The binder, a 67-residue minibinder, covers a mostly helical surface of a DUF6448 family protein, the target. This surface combines a nonpolar strip with a rim of charged side chains, and a nearby loop borders it. All structures, and every judgement that a change strengthened, weakened or preserved binding, were computed, not measured. Whether any of these designs binds in reality is unknown.

Target sequence: MKQRISSIAFLSLLGLLILSQNTFAHCDGLDGPVVIAAKKALETENVNLVLIWVQEENIEHITHVFNHTLSVRKLNADAQKLADRFFFETLVRIHRAGEGASYNGLKPAGRDLGPAIPAADKALETGSAKELLKLLNDEVTHGLQSRFKKAMELKNYDVNNVAAGQEFVKAYVEYFHFAEGIYEATQKIGHGHPADDNLDNEHHENHQN

Starting binder sequence: MRFHSDYARLARRLIRRYGRLSAADRAIVDLALEYLRDADKARARGEPPGFSEEDAIRVLERIAKKA

Predicted structure:
Amino acid sequence: MKQRISSIAFLSLLGLLILSQNTFAHCDGLDGPVVIAAKKALETENVNLVLIWVQEENIEHITHVFNHTLSVRKLNADAQKLADRFFFETLVRIHRAGEGASYNGLKPAGRDLGPAIPAADKALETGSAKELLKLLNDEVTHGLQSRFKKAMELKNYDVNNVAAGQEFVKAYVEYFHFAEGIYEATQKIGHGHPADDNLDNEHHENHQN
Amino acid sequence: MRFHSDYARLARRLIRRYGRLSAADRAIVDLALEYLRDADKARARGEPPGFSEEDAIRVLERIAKKA
Repeated sequence: MKQRISSIAFLSLLGLLILSQNTFAHCDGLDGPVVIAAKKALETENVNLVLIWVQEENIEHITHVFNHTLSVRKLNADAQKLADRFFFETLVRIHRAGEGASYNGLKPAGRDLGPAIPAADKALETGSAKELLKLLNDEVTHGLQSRFKKAMELKNYDVNNVAAGQEFVKAYVEYFHFAEGIYEATQKIGHGHPADDNLDNEHHENHQN
Repeated sequence: MRFHSDYARLARRLIRRYGRLSAADRAIVDLALEYLRDADKARARGEPPGFSEEDAIRVLERIAKKA
């Protein structure tokens, strides 16, 4: 019981990461955490701010590109724009490769990531998961109640009306898949990607997320 | 517009003129060519080119005209 309550809060954060490929894609945006760290690193001339986003084998390469970026970006405005973008794209590419994810280009700022990712980021920024927990609990409650109600409304179909029975089966399947999906998301530990392979590949191994 | 031959010709033109470029323009050319080389490697892996590839070519073209 106690461990489940703690695990639910912790696994809610991990569940967001696992349930959405957009969680990895969040790191590839111009307004994502990797590019924010890169901008700060360039402004403060401190490469350590970006080295946390890459694996050991890439530290030397990122440090080289960072120092090259610093020297070029001081020369004029066009140089700054090019050097900074090159650095952002290189850093995001290497970060995603370290996660075992394909790189699909650096994405523009302002993408609609839905409500969960911004709420999770805000929770870490403010030190309170209260708004994120409310969002998730409300969505689970609403989604489960809606599906349960529809299944119950259709449950007593006329057994000689096959179409009515089929509508019940559709509602029943949606109901139990929703419940099962939520429960399984809460039970996954750390590396709960189904991702062994093909799908999303690899957070399981060495990624710090 | 961005045929392979046009890029290769642009790079050869900049390399031929490299010693006549300012130190700032040489640094910009070096970085832009490195970026474009990395974009070629990404294509070889089946990845899309970076969205700044067009900016890198544009900057190289501007430097080539002014030299």

In the starting model, the binder's second and third helices faced the target. From helix 2, Leu31 sat deepest in the nonpolar strip, against target residues His68, Val72, Ala83 and Phe86. Ala24 packed on target Leu75 and Ile28 on target Ala79, while Glu34 and Tyr35 reached target Phe86. From helix 3, Phe51 lay against target Leu30, Arg85 and Leu106, and two salt bridges flanked it: binder Asp55 with target Arg85, and binder Arg62 with target Asp78. This design was the first incumbent.

## Variant 1: positions 31, 34 and 35

The substitutions were Leu31→Lys/Glu34→Gln/Tyr35→Asp, all on helix 2. Leu31 filled the nonpolar strip, Glu34 packed on target Phe86, and Tyr35 packed on target Phe86 and Glu89, with a hydrogen bond to Glu89. The variant was likely to bind the target far less avidly than the incumbent, which was retained. No reliable placement of the new side chains emerged. A probable contributor is the charge of Lys31, poorly suited to a site lined by Val72, Ala83 and Phe86.

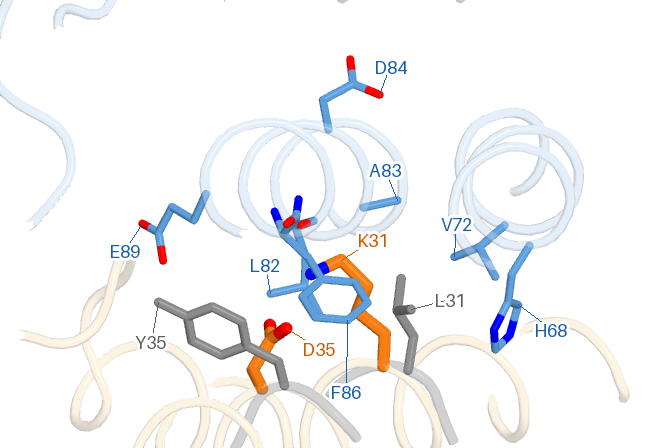
Leu31→Lys and Tyr35→Asp near target residues His68, Val72, Leu82, Ala83, Phe86 and Glu89, with the variant laid onto the earlier pose; the old side chains are gray, the new ones orange and the target's residues blue. Dashes in these pictures mark polar contacts in a single prediction; some don't hold up in repeat predictions, and the text doesn't count them.

## Variant 2: positions 27 and 35

Ala27→Tyr/Tyr35→Leu was tried next. Ala27, on helix 2, only grazed target His68, Val72 and Leu75, whereas Tyr35 held its packing and hydrogen bond at Phe86 and Glu89. The complex formed by the target and this variant was likely looser than with the incumbent, which stayed in place. The new contacts could not be modelled with confidence. Leu35 is nonpolar but lacks both the aromatic ring and the hydroxyl of Tyr, which may explain part of the loss; the share due to Tyr27 is unresolved.

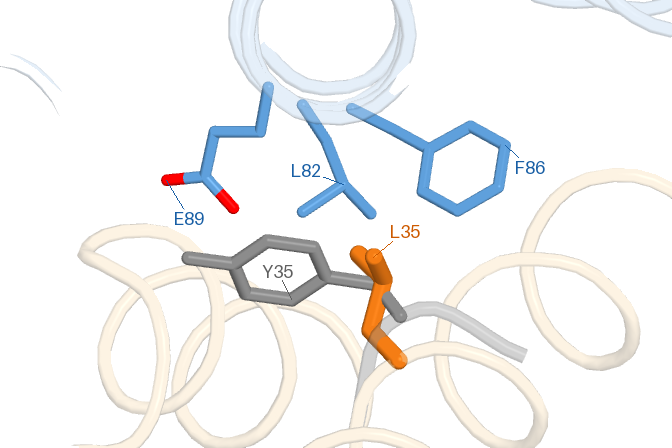
Tyr35→Leu beside target residues Leu82, Phe86 and Glu89.

## Variant 3: positions 32 and 55

This variant combined Ala32→Asn on helix 2 with Asp55→Val on helix 3. Ala32 made slight contact with target Leu82, and Asp55 formed the salt bridge with target Arg85. With both substitutions in the binder, the result was likely a much poorer binder than the incumbent, and neither was kept. The modelled interface was too uncertain to read new contacts from. One plausible cost is the polar Asn32 facing nonpolar Leu82, but the pair was not separated.

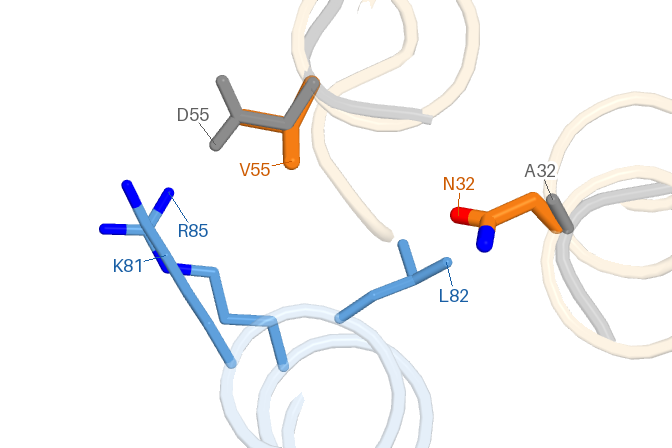
Asp55→Val and Ala32→Asn near target residues Lys81, Leu82 and Arg85, with the variant laid onto the earlier pose.

## Variant 4: positions 28 and 45

Ile28→Val/Arg45→Phe altered two helix 2 positions. Ile28 packed on target Ala79, and Arg45 lay close to target Arg93, a pairing of like charges. Due to these substitutions, the interaction was predicted to be undermined, and the incumbent was unchanged. The positions of Val28 and Phe45 remained unsettled in the model. Val is smaller than Ile and may fill the space near Ala79 less well. Removing the like charge at position 45 brought no visible compensation.

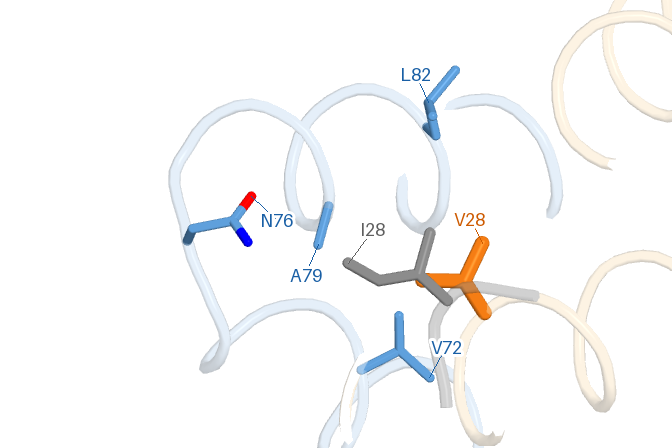
Ile28→Val near target residues Val72, Asn76, Ala79 and Leu82.

## Variant 5: positions 47, 51 and 55

Glu47→Gln/Phe51→Trp/Asp55→Ser spanned the loop before helix 3 and the helix itself. Glu47 touched target Arg93 and Tyr103 lightly, Phe51 packed on target Leu30, Arg85 and Leu106, and Asp55 paired with target Arg85. Together, these substitutions in the binder were expected to lower affinity for the target, so the incumbent carried on. The model gave no dependable new contacts. Ser55 has neither the charge of Asp nor much surface for packing, a possible weakness, though the effects of Gln47 and Trp51 cannot be separated from it.

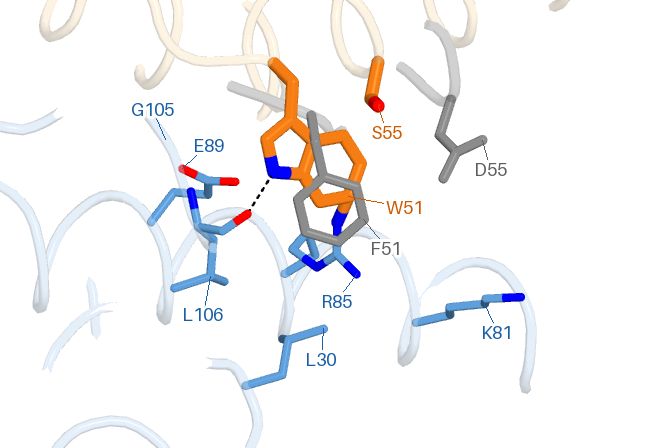
Phe51→Trp and Asp55→Ser near target residues Leu30, Lys81, Arg85, Glu89, Gly105 and Leu106.

## Variant 6: positions 24, 51 and 55

The next set was Ala24→Ile/Phe51→Ile/Asp55→Gln. Ala24 packed on target Leu75 from helix 2, while Phe51 and Asp55 held their contacts around target Arg85. The variant was likely to bind the target less avidly than the incumbent, which was kept. Where the three new side chains settled is unclear. Gln55 is polar but neutral, so it could not reproduce Asp's charge pairing with Arg85; whether that mattered more than the changes at 24 and 51 is unknown.

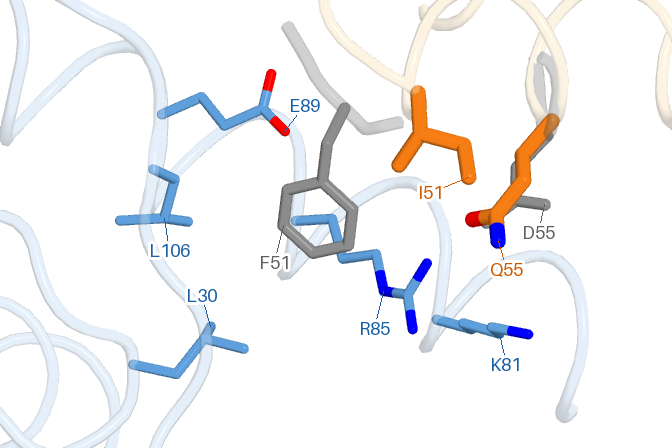
Phe51→Ile and Asp55→Gln near target residues Leu30, Lys81, Arg85, Glu89 and Leu106, with the variant laid onto the earlier pose.

## Variant 7: positions 34 and 62

Glu34→Asn/Arg62→Tyr changed one residue on each contacting helix. Glu34 packed on target Phe86, and Arg62 formed the salt bridge with target Asp78. The complex formed by the target and this variant was likely no different from that with the incumbent, which was not replaced. Asn34 made only light contact with target His68, and Tyr62 found no lasting partner. The binder also shifted, and Phe51 gained packing on target Gly105. That shift may have offset the lost contacts.

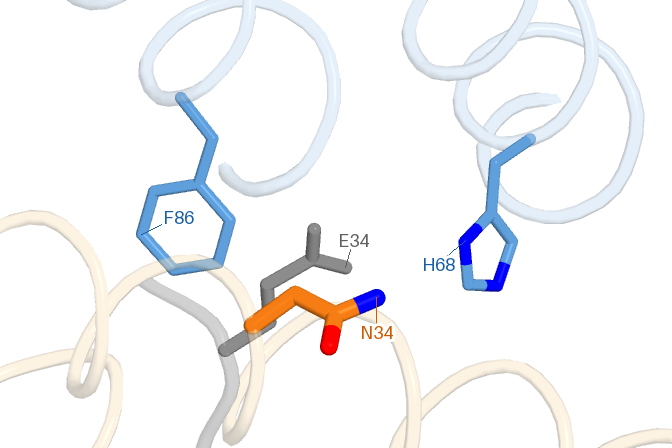
Glu34→Asn near target residues His68 and Phe86.

## Variant 8: positions 35, 45 and 51

Here the substitutions were Tyr35→Phe/Arg45→Asp/Phe51→Pro. Tyr35 packed on and hydrogen-bonded with the target at Phe86 and Glu89, Arg45 sat near target Arg93, and Phe51 packed on Leu30, Arg85 and Leu106. With this combination in the binder, the result was likely a poorer binder than the incumbent, and the set was dropped. No trustworthy interface was modelled. Phe35 kept the ring, and Asp45 had a charge opposite to that of Arg93, so the contacts do not explain the loss.

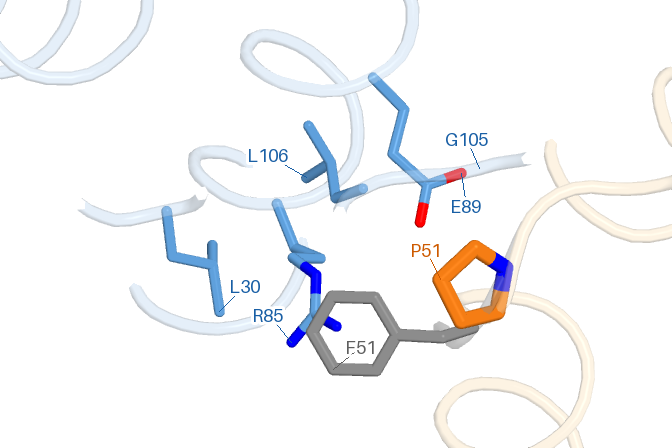
Phe51→Pro near target residues Leu30, Arg85, Glu89, Gly105 and Leu106.

## Variant 9: positions 28, 31 and 38

Ile28→Gln/Leu31→Arg/Asp38→Gln all fell on helix 2. Ile28 packed on target Ala79, Leu31 occupied the nonpolar strip, and Asp38 brushed target Phe86 and Thr90. Due to these substitutions, the interaction was predicted to be severely undermined, and the incumbent held. The new side chains had no clear resting place. As with Lys earlier, a charged Arg31 probably suits the nonpolar strip badly, and polar Gln28 may have added to the problem.

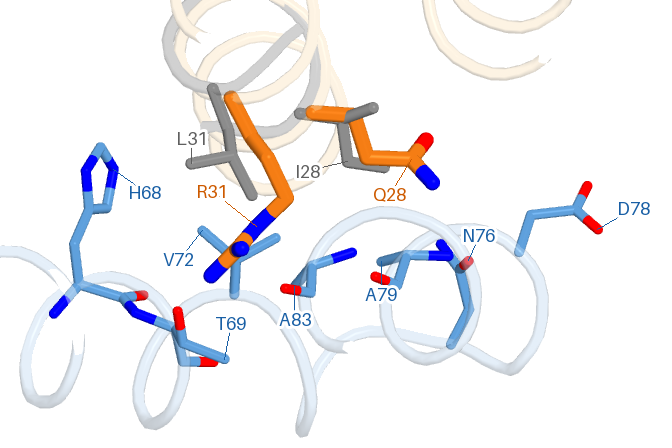
Leu31→Arg and Ile28→Gln near target residues His68, Thr69, Val72, Asn76, Asp78, Ala79 and Ala83, with the variant laid onto the earlier pose.

## Variant 10: positions 31, 38 and 51

Leu31→Gly/Asp38→Leu/Phe51→Met came next. The original residues were the central Leu31, the lightly touching Asp38, and Phe51 against target Leu30, Arg85 and Leu106. These substitutions in the binder were expected to lower affinity for the target greatly, and the incumbent remained. The new contacts could not be assigned. Gly has no side chain to occupy the space of Leu31, which is a likely contributor, although the other two changes came with it.

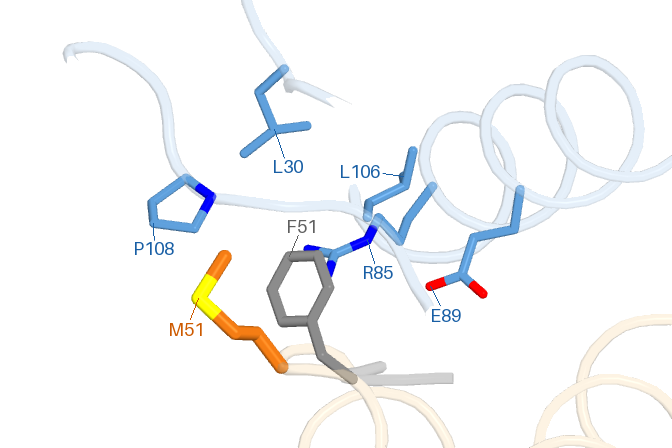
Phe51→Met near target residues Leu30, Arg85, Glu89, Leu106 and Pro108.

## Variant 11: positions 45 and 52

Arg45→Glu/Ser52→His was then examined. Arg45 sat near like-charged target Arg93, while Ser52, on helix 3, packed on target Arg85 and hydrogen-bonded to target Glu89 through both its backbone and its side chain. The variant was likely to bind the target about as well as the incumbent, which was kept. His52 retained packing on Arg85 but not the hydrogen bonds, and Glu45 made no lasting contact. The retained packing may have helped to balance the loss.

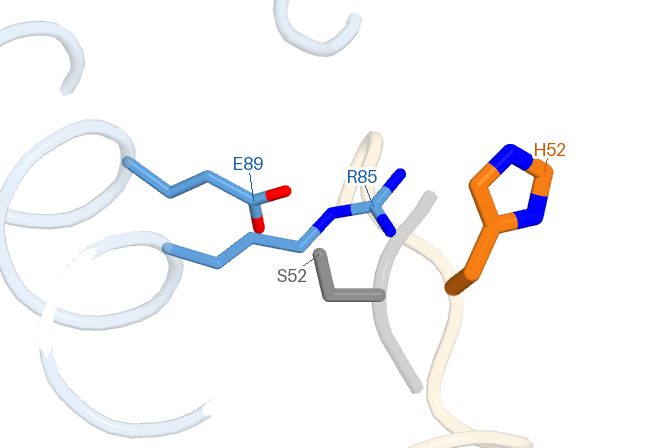
Ser52→His near target residues Arg85 and Glu89.

## Variant 12: positions 51 and 55

Phe51→Tyr/Asp55→Asn made two modest changes on helix 3. Phe51 packed on target Leu30, Arg85 and Leu106, and Asp55 formed the salt bridge with Arg85. The complex formed by the target and this variant was likely looser than with the incumbent, so neither change was adopted. The modelled contacts were again unreliable. Asn resembles Asp in size but lacks its charge, which may have weakened the attraction to Arg85; a contribution from Tyr51 cannot be excluded.

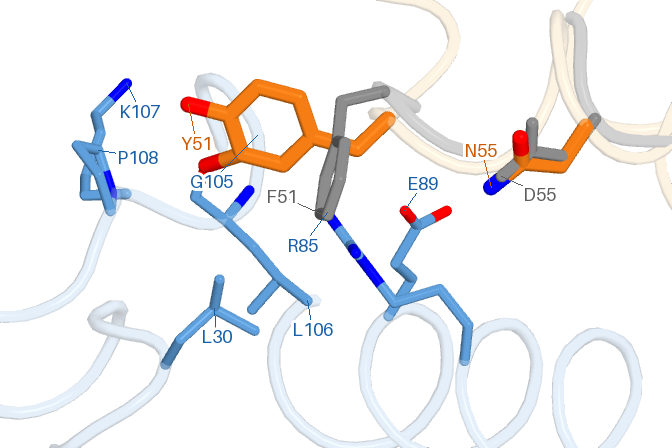
Phe51→Tyr and Asp55→Asn near target residues Leu30, Arg85, Glu89, Gly105, Leu106, Lys107 and Pro108.

## Variant 13: positions 27 and 43

Ala27→Arg/Arg43→Phe returned to helix 2. Ala27 only skimmed target His68, Val72 and Leu75, and Arg43 had no steady contact with the target. With both substitutions in the binder, the result was likely a much better binder than the incumbent, and this variant became the new incumbent. Arg27 hydrogen-bonded to target Ser71, and the unchanged Leu31 and Tyr35 gained packing on target Leu82. Phe43 still touched nothing steadily. The added polar contact at Ser71 probably helped, but the two substitutions were not tested apart.

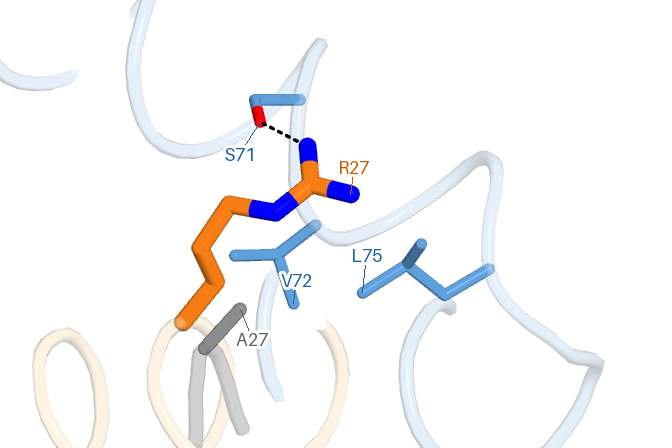
Ala27→Arg near target residues Ser71, Val72 and Leu75.

## Variant 14: positions 35 and 42

On the new incumbent, Tyr35→Phe was joined with Ala42→Glu. Tyr35 now packed on target Leu82, Phe86 and Glu89, with its hydrogen bond to Glu89; Ala42 had no steady contact. Due to these substitutions, the interaction was predicted to be strongly undermined, and the incumbent was retained. Phe35 kept Phe86 and Glu89 but lost Leu82, while Glu42 packed on target Arg93. The binder shifted, costing Leu31 its contact with Leu82 and Glu34 its contact with Phe86. This lost packing probably outweighed the new contact at Arg93.

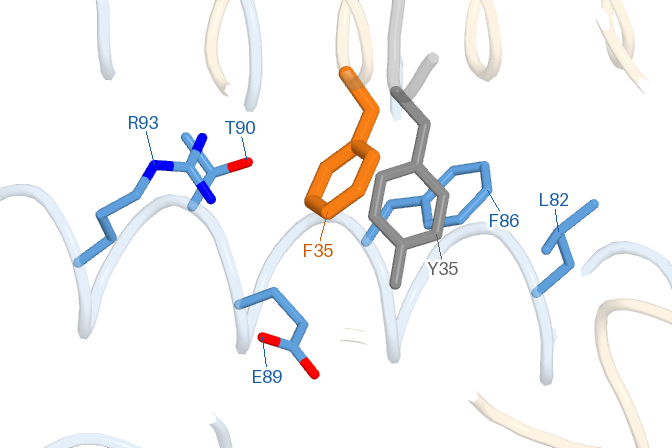
Tyr35→Phe near target residues Leu82, Phe86, Glu89, Thr90 and Arg93.

## Variant 15: positions 51, 52 and 55

Phe51→Pro/Ser52→Gly/Asp55→Leu remodelled the start of helix 3. In the incumbent, Phe51 packed on target Arg85 and Leu106 and made a backbone hydrogen bond to Glu89, Ser52 had no steady contact, and Asp55 paired with Arg85. These substitutions in the binder were expected to raise affinity for the target, and all three were carried forward. Pro51 and Gly52 made only light contacts, and Pro48 lost its packing on target Asn104. Leu55, however, packed on target Lys81 and Leu82. This nonpolar contact may have compensated for the lost salt bridge, though the three changes cannot be credited separately.

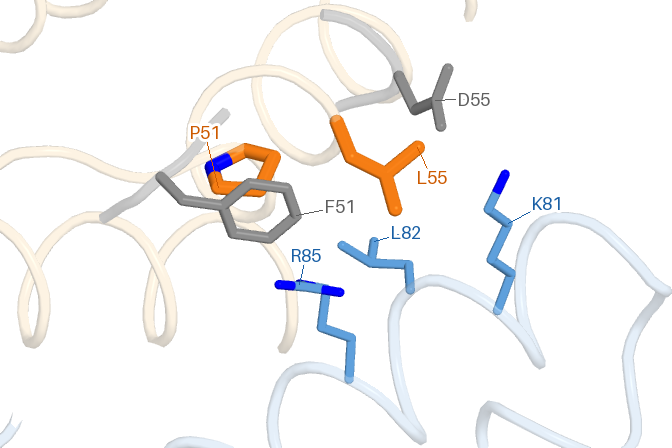
Phe51→Pro and Asp55→Leu near target residues Lys81, Leu82 and Arg85, with the old binder laid onto the new pose.

## Variant 16: positions 35 and 62

Tyr35→Phe/Arg62→Lys was built on the updated incumbent. Tyr35 packed on target Leu82, Phe86 and Glu89 and hydrogen-bonded to Glu89, and Arg62 held its salt bridge with target Asp78. The variant was likely to bind the target about as well as the incumbent, which stayed unchanged. Phe35 retained all three packing contacts and added Arg85, while Lys62 preserved the salt bridge. Keeping the aromatic ring and the positive charge probably accounts for the small effect.

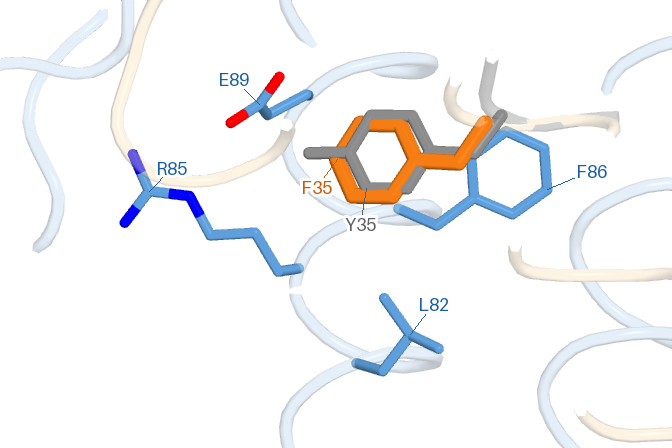
Tyr35→Phe near target residues Leu82, Arg85, Phe86 and Glu89.

## Variant 17: positions 34, 51 and 62

The substitutions were Glu34→Gln/Pro51→Leu/Arg62→Tyr. Glu34 hydrogen-bonded to target His64 and His68 and packed on Phe86, Pro51 lightly touched Arg85, and Arg62 paired with Asp78. The complex formed by the target and this variant was likely much looser than with the incumbent, which was kept. No dependable new contacts were modelled. Asn34 with Tyr62 had been tolerated in an earlier background, so the cause remains open.

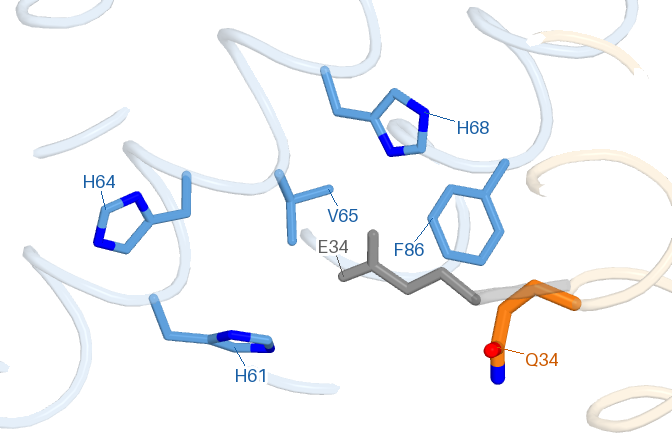
Glu34→Gln near target residues His61, His64, Val65, His68 and Phe86.

## The best design

The best design was the variant carrying Ala27→Arg, Arg43→Phe, Phe51→Pro, Ser52→Gly and Asp55→Leu, predicted to bind far better than the starting design.

Final binder sequence: MRFHSDYARLARRLIRRYGRLSAADRRIVDLALEYLRDADKAFARGEPPGPGEELAIRVLERIAKKA

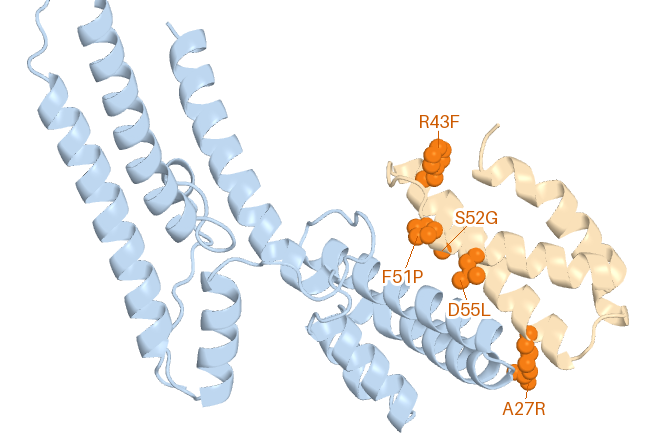
The whole final complex, with the target pale blue, the binder pale orange and the side chains that differ from the start shown as orange spheres.

## What this target wants from a binder

The predictions favor a nonpolar helix 2 core. Position 31 is the clearest case: Leu fits among His68, Val72, Leu82, Ala83 and Phe86, and every variant with Lys, Arg or Gly there fared much worse, though always alongside other changes. Ile28 is best left as a sizeable nonpolar residue, on thinner evidence. Position 35 favors an aromatic ring; Phe matched Tyr in one pairing, so the hydroxyl seems dispensable, while Leu and Asp appeared only in weaker variants.

Around this core, polar groups help where they have partners. Arg27 can reach Ser71, and a positive charge at 62 suits Asp78, with Lys an apparent substitute for Arg. Glu34 can engage His64 and His68, but its replacements gave mixed results. At 55, Leu against Lys81 and Leu82 accompanied a gain, whereas Val, Ser, Gln and Asn did not; the accompanying changes leave that preference provisional. The same caution applies to Pro51 and Gly52.

The predictions advise against charge or an empty space at position 31, and against Glu42 together with Phe35, which shifted the binder. Relieving the like charges of Arg45 and Arg93 brought no demonstrated benefit.